# Computed variants of a minibinder against a thioesterase domain-containing protein from Pseudomonadota

Target sequence: MTQPEQTPGADLHYRALERLYTAAPVNHLFESALAIEERGRSRITFQVTEQTYHAAGAAHGTIYFKMLDDAAFYAANTLVTDRFLLTTSFNLHFTKPVRMGEVVAEGRWVSGKRRVFVAEARLVDAEGEEIGRGTGTFMRSHIPLAGLPGYSPEG

Starting binder sequence: MTYIVQLSPNVTVIVDLTPTPDDDDGDDDDDDLRYTVEATFTILSDDDDDLAAHHGEAQMVAFFYVDQEISYFEQELRRRRR

Here is the predicted structure of the unmutated complex.
Amino acid sequence: MTQPEQTPGADLHYRALERLYTAAPVNHLFESALAIEERGRSRITFQVTEQTYHAAGAAHGTIYFKMLDDAAFYAANTLVTDRFLLTTSFNLHFTKPVRMGEVVAEGRWVSGKRRVFVAEARLVDAEGEEIGRGTGTFMRSHIPLAGLPGYSPEG
Amino acid sequence: MTYIVQLSPNVTVIVDLTPTPDDDDGDDDDDDLRYTVEATFTILSDDDDDLAAHHGEAQMVAFFYVDQEISYFEQELRRRRR
């Protein structure tokens, strides 16, 4: 039997993950946006401004760590439609200072389909230069995605 | 530097930060500030429910220490340019 490879539920899942990201409390401090266009990949965009630094009360660590971890995390969670994943470890490198402008984290699932997942991300500035990257491990949790703020259709 | 934070009896966050000075001998024409900081955080738990309950807190702990290290390192780089 030939089924459409583009399962309708997959797109709904990606949109729900995007809403989950926006609803997460820590993301209320930042105006960053998650986009998921295909399985195993994610993209998080953030505009770095003077006000962004002051509004968040955070410095460069928020941009490096948060964007890389989130991008890898959500890339991996595209494969899991019923449970929230949990980051269990993450290793990252910061290679250049963050400058004002658009910064993009590109996440990619690497391996794992059931309980443990490996995913990576890189952070690219407006000039296309990589300013950081990381690799993390994520575990399937007992937390249902259904009912988490933002993920449910009710929002 | 290594920070160990016990969030509960069953959840430990380990944040390991290793700043690595750029191997730049100063002979290169490189105006960009360059540095490498390797950061690893690990959340140890053998209780899935307790891990889930503290996961957000664990991430915020790691975020805090990574931010401190980057801020310190960038401040030192600016001091060296004086």

The structures and binding effects in this report were all computed; none was measured.

## V37T and V66L

V37T with V66L / the target: favorable, by prediction. The pair became the current lead. On binder strand 3, V37 had packed on target F94; T37 lost that packing but kept the backbone pairing with F94. On helix 1, the side chain at 66 moved its packing from F94 to F65. Several contacts with P97 disappeared, so the contacts do not clearly explain the gain. Leucine's larger nonpolar surface against F65 may have contributed.

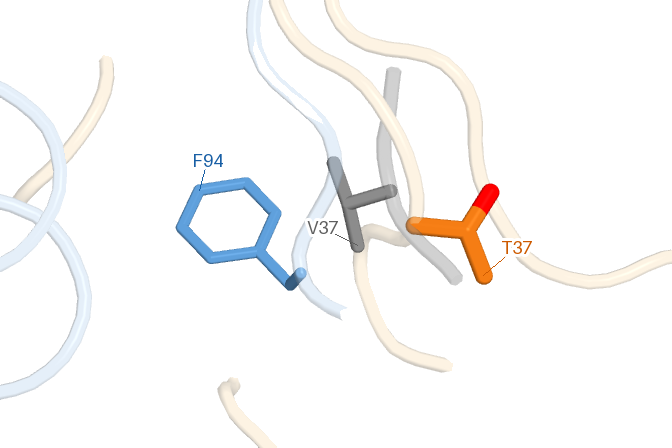
Close-up of V37T beside target F94, with the old side chain in gray, the new one in orange and the target in blue. The close-ups each come from a single predicted structure, whose polar contacts are dashed; only those that persist from model to model count as bonds in the text.

## F41I and F63M

According to the prediction, the F41I and F63M variant bound the target better than the current lead, and it took over that role. I41, on strand 3, kept the packing on F65 and the backbone pairing with F90 that F41 had made. M63, on helix 1, still packed on T62 and F65 and added K66. Methionine's long, flexible side chain plausibly suits this mixed patch, but the two swaps were not separated.

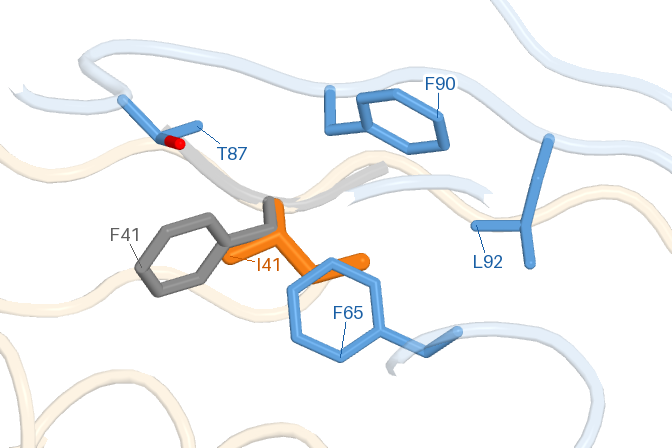
Close-up of F41I, with target residues F65, T87, F90 and L92.

## D48E

Introduced into the binder, D48E gave a predicted affinity that was improved, and the swap was carried forward. D48, early in helix 1, had made only marginal contact with L86 and H142. E48 formed a salt bridge with R115, hydrogen-bonded to H142 and packed on H142 and M139. The likely reason is reach: glutamate keeps the negative charge on a longer side chain, which here met a positively charged arginine. As a lone swap, it can be credited with the gain.

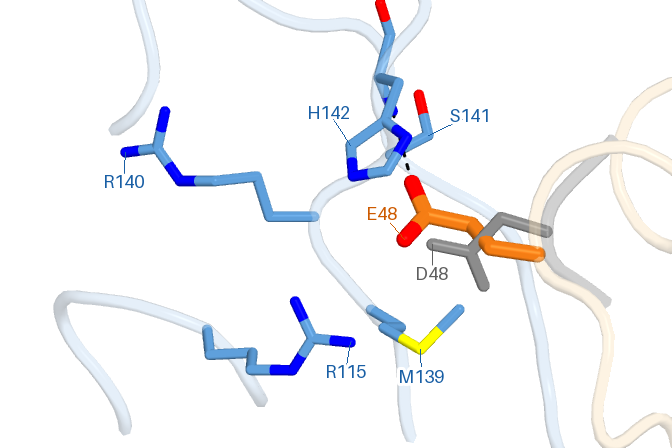
Close-up of D48E, with target residues R115, M139, R140, S141 and H142.

## D31G, T37V and Q59L

Against the target, the variant with D31G, T37V and Q59L was predicted to perform better than the current lead, and it replaced it. Residue 31, in a loop, touched nothing on the target before or after. T37V restored the starting valine and its packing on F94, with the backbone pairing intact. On helix 1, Q59 had hydrogen-bonded to D69; L59 packed on F65 instead. More nonpolar contact with the target's phenylalanines is a plausible reason, though no single swap can be credited.

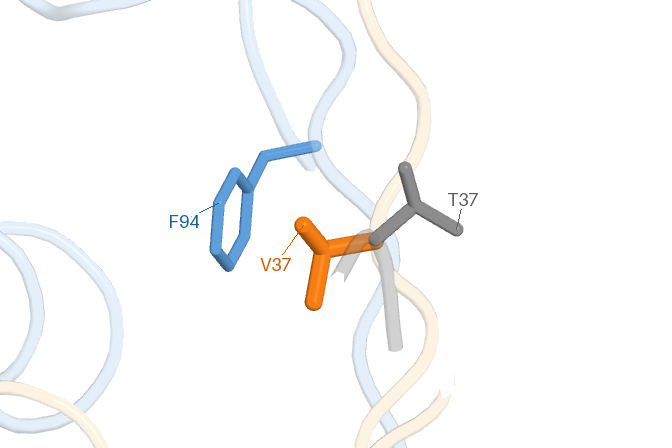
Close-up of T37V, with target residue F94.

## E38Q and A39S

E38Q with A39S / the target: strongly unfavorable, by prediction. The current lead stayed as it was. On strand 3, E38 had hydrogen-bonded to N91 and packed on H93; Q38 kept only the packing. S39 retained A39's backbone hydrogen bonds to N91 and L92 and its packing on L92. The lost hydrogen bond seems too small a change to explain so large a drop. Serine's added polarity beside L92 may have mattered, but the contacts do not settle it.

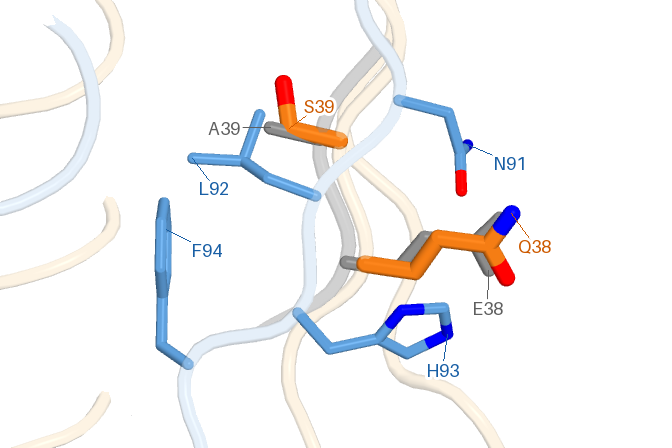
Close-up of A39S and E38Q, with target residues N91, L92, H93 and F94.

## L59I

According to the prediction, the L59I variant bound the target no differently from the current lead, which was kept. At this helix 1 position, both side chains packed on F65. Leucine and isoleucine are nonpolar isomers of the same size, which probably explains why the exchange cost nothing and gained nothing.

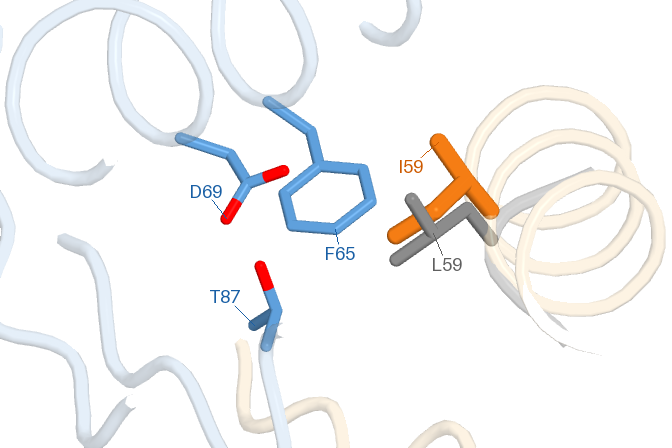
Close-up of L59I, with target residues F65, D69 and T87.

## Q6E, D30P and A62I

Introduced into the binder, Q6E, D30P and A62I together gave a predicted affinity that was conserved, and the current lead was retained. Residues 6 and 30 made no steady target contact with either side chain. On helix 1, both A62 and I62 packed on F65, while I41 gained packing on F90. The larger side chain at 62 evidently brought no net predicted benefit in this combination.

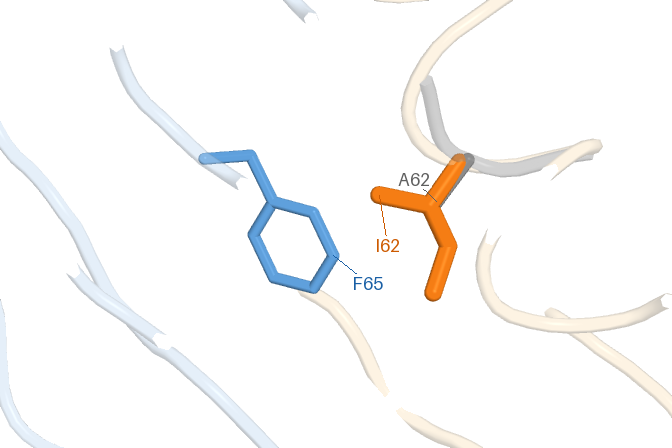
Close-up of A62I, with target residue F65.

## L33Y and I43S

Against the target, the L33Y and I43S variant was predicted to perform far worse than the current lead, so neither swap was kept. L33, in the loop before strand 3, had only grazed P97, and Y33 made no steady contact. At the other end of the strand, I43 had packed on T88; S43 kept the backbone pairing with T88 but lost the packing. Replacing a large nonpolar side chain with a small polar one is a likely contributor, although L33Y may share the blame.

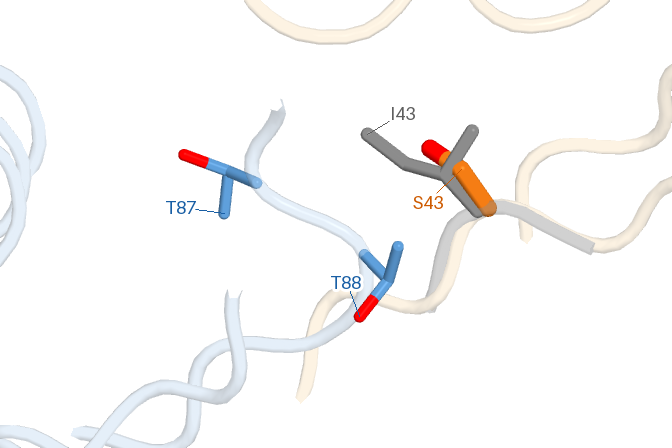
Close-up of I43S, with target residues T87 and T88.

## E38Q and I41L

E38Q with I41L / the target: no effect, by prediction. The current lead was unchanged. Q38 touched N91, L92 and H93 only lightly, without E38's hydrogen bond to N91. L41 preserved I41's packing on F65 and backbone pairing with F90, as might be expected of a nonpolar side chain of equal size. Since E38Q was tolerated here, A39S becomes the likelier source of the large loss when those two were combined, though it was never tried alone.

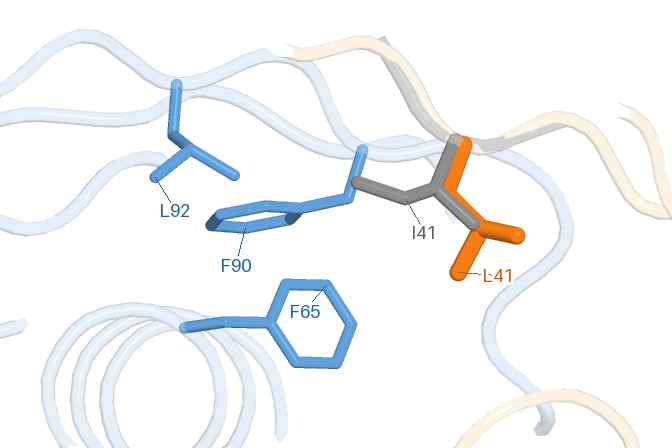
Close-up of I41L, with target residues F65, F90 and L92.

## E38D, T42E and E69G

According to the prediction, the E38D, T42E and E69G variant bound the target better than the current lead and succeeded it. D38 hydrogen-bonded to H93, replacing E38's hydrogen bond to N91 and packing on H93. Residue 42 stayed at the margin of T88 and S89, and residue 69 touched nothing. Nearby, R34 gained packing on P97 and Y35 gained backbone pairing with K96, but lost packing on F94 and P97. The new backbone pairing may have helped; which swap was responsible is unresolved.

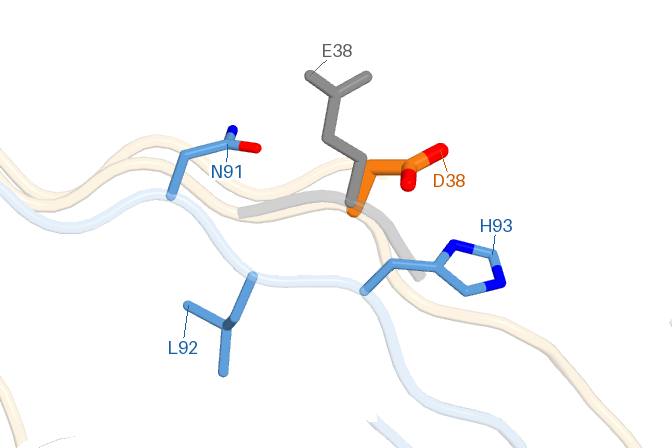
Close-up of E38D, with target residues N91, L92 and H93.

## D30P, D32S and L33A

Introduced into the binder, D30P, D32S and L33A gave a predicted affinity that was compromised, and the current lead remained. Residue 30 still touched nothing. D32 had packed on P97, but S32 made no steady contact; L33's light touch on K96 and P97 shrank to K96 alone. R34, Y35 and T36 also lost contacts with P97, K96 and H93. Smaller side chains at 32 and 33 offer less surface, a plausible but unseparated cause.

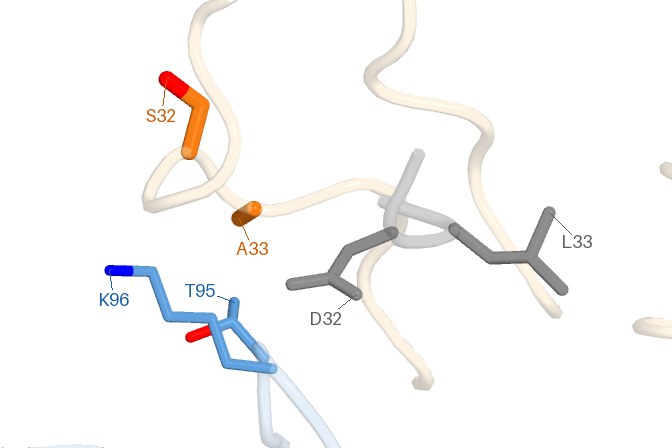
Close-up of L33A and D32S, with the old binder laid onto the new pose and target residues T95 and K96.

## D30P and A62I

Against the target, the D30P and A62I variant was predicted to perform on par with the current lead, which stayed in place. A62 had only skimmed F65 in this lead, whereas I62 packed on it, and I41 added packing on F90. Residue 30 remained out of contact. The extra nonpolar contact therefore did not translate into a predicted gain, and the contacts do not show why.

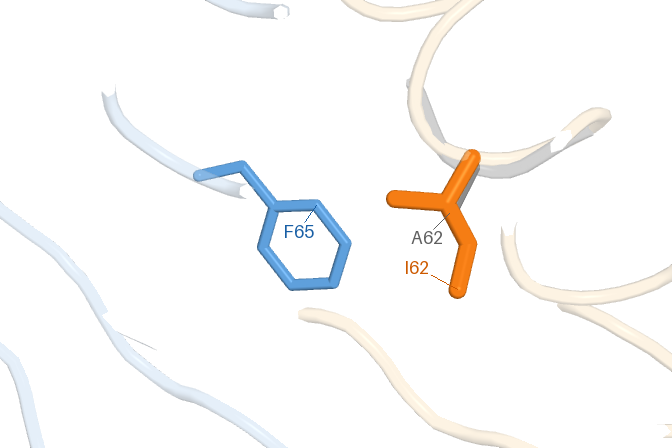
Close-up of A62I in the variant with D30P, with target residue F65.

## A62I

A62I / the target: unfavorable, by prediction. The current lead kept A62. I62 again packed on F65 and I41 on F90, but Y35 lost its backbone pairing with K96 and its packing there, and T36 lost H93. The bulkier side chain may have gained local contact at the strand's expense. With D30P alongside, the same swap had been neutral, so that proline appears to offset the cost, by a route the contacts do not reveal.

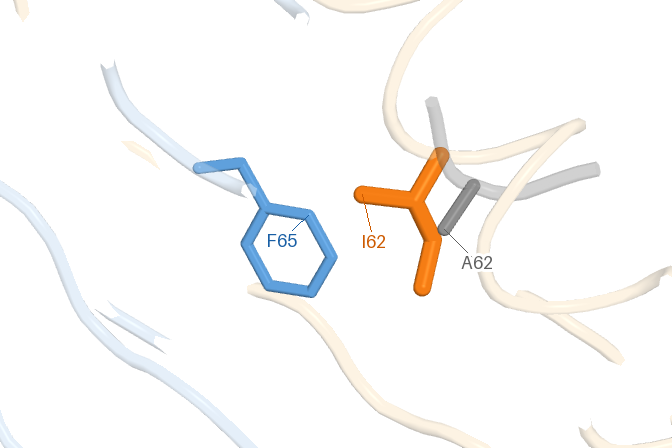
Close-up of A62I as a lone swap, with target residue F65.

## T20I, D27P and L33A

According to the prediction, the T20I, D27P and L33A variant bound the target worse than the current lead, which was retained. I20, on strand 2, brushed H93, while P27 touched nothing. A33 lost L33's light contact with K96 and P97. D38 exchanged its hydrogen bond with H93 for one with N91 plus packing on H93, and Y35 lost its contacts with K96. Alanine's smaller side chain may have weakened this edge, but the three swaps cannot be separated.

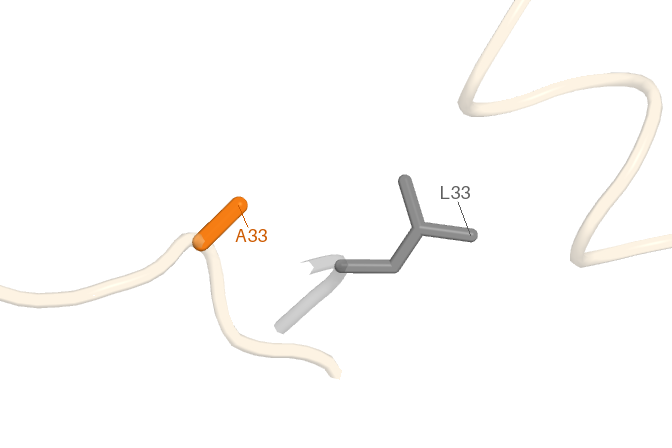
Close-up of L33A, with the old binder laid onto the new pose and no target residue close enough to be drawn.

## L33M, V37I and I43M

Introduced into the binder, L33M, V37I and I43M gave a predicted affinity that was compromised, leaving the current lead in place. I37 preserved V37's backbone pairing and packing with F94, and M43 even added packing on T87. M33, however, made no steady contact, and R34 and Y35 lost theirs with P97 and K96. Those losses may outweigh the gain at T87, but the responsible swap is unknown.

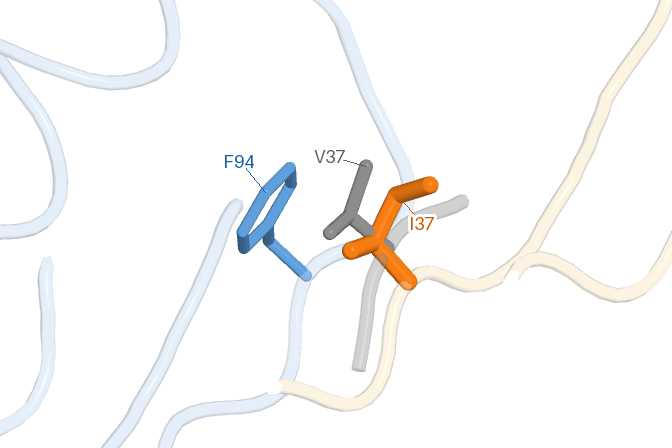
Close-up of V37I, with target residue F94.

## T36S and A62I

Against the target, the T36S and A62I variant was predicted to perform worse than the current lead, and neither swap was adopted. T36, on strand 3, had packed on H93 and T95; the smaller S36 only grazed H93 and F94. I62 packed on F65, yet Y35's backbone pairing with K96 and E48's salt bridge with R115 were gone. A62I had been unfavorable alone, so any separate cost of T36S remains unclear.

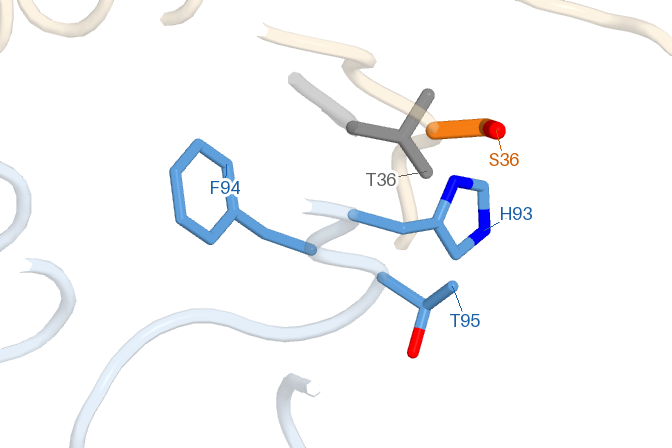
Close-up of T36S, with target residues H93, F94 and T95.

## Final design

The best design overall was the variant that introduced E38D, T42E and E69G, predicted to bind far better than the starting binder.

Final binder sequence: MTYIVQLSPNVTVIVDLTPTPDDDDGDDDDGDLRYTVDATIEILSDDEDDLAAHHGEALMVAMFYLDQGISYFEQELRRRRR

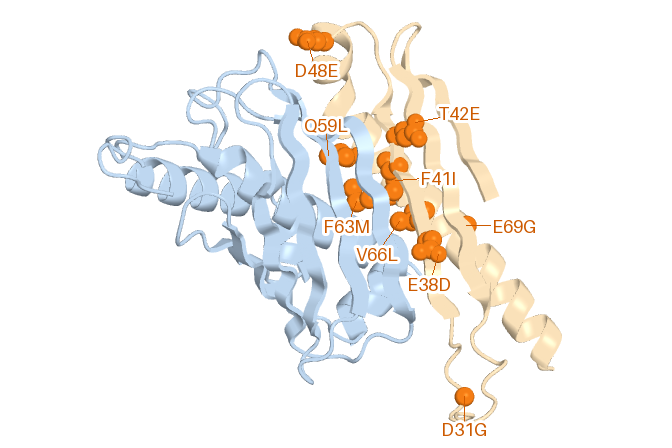
The whole final complex, with the target in pale blue, the binder in pale orange and the side chains that differ from the start as orange spheres.

## What this target wants from a binder

The predictions favor a strand that pairs with the target's 88–96 strand and a helix that covers F65 and reaches R115 and H142.

On the strand, binder residues 35, 37, 39, 41 and 43 carry the backbone pairing. Nonpolar side chains are favored at 37 and 41, beside F94 and F65; isoleucine and leucine appeared interchangeable at 41. Alanine at 39 and isoleucine at 43 are the safer choices, since their replacements appeared only in losing combinations. At 38, aspartate was part of a favorable set, and glutamine was tolerated once.

On the helix, the clearest lesson is glutamate at 48, facing R115 and H142. Leucine or isoleucine suits 59, and leucine at 66 and methionine at 63 came with favorable sets. Alanine is preferred at 62, where isoleucine was unfavorable alone despite its added contact.

In the loop, the predictions advise caution at 33: tyrosine, alanine and methionine all appeared in losing variants, though never alone. More generally, a new side-chain contact is a poor bargain if it disturbs the pairing around K96.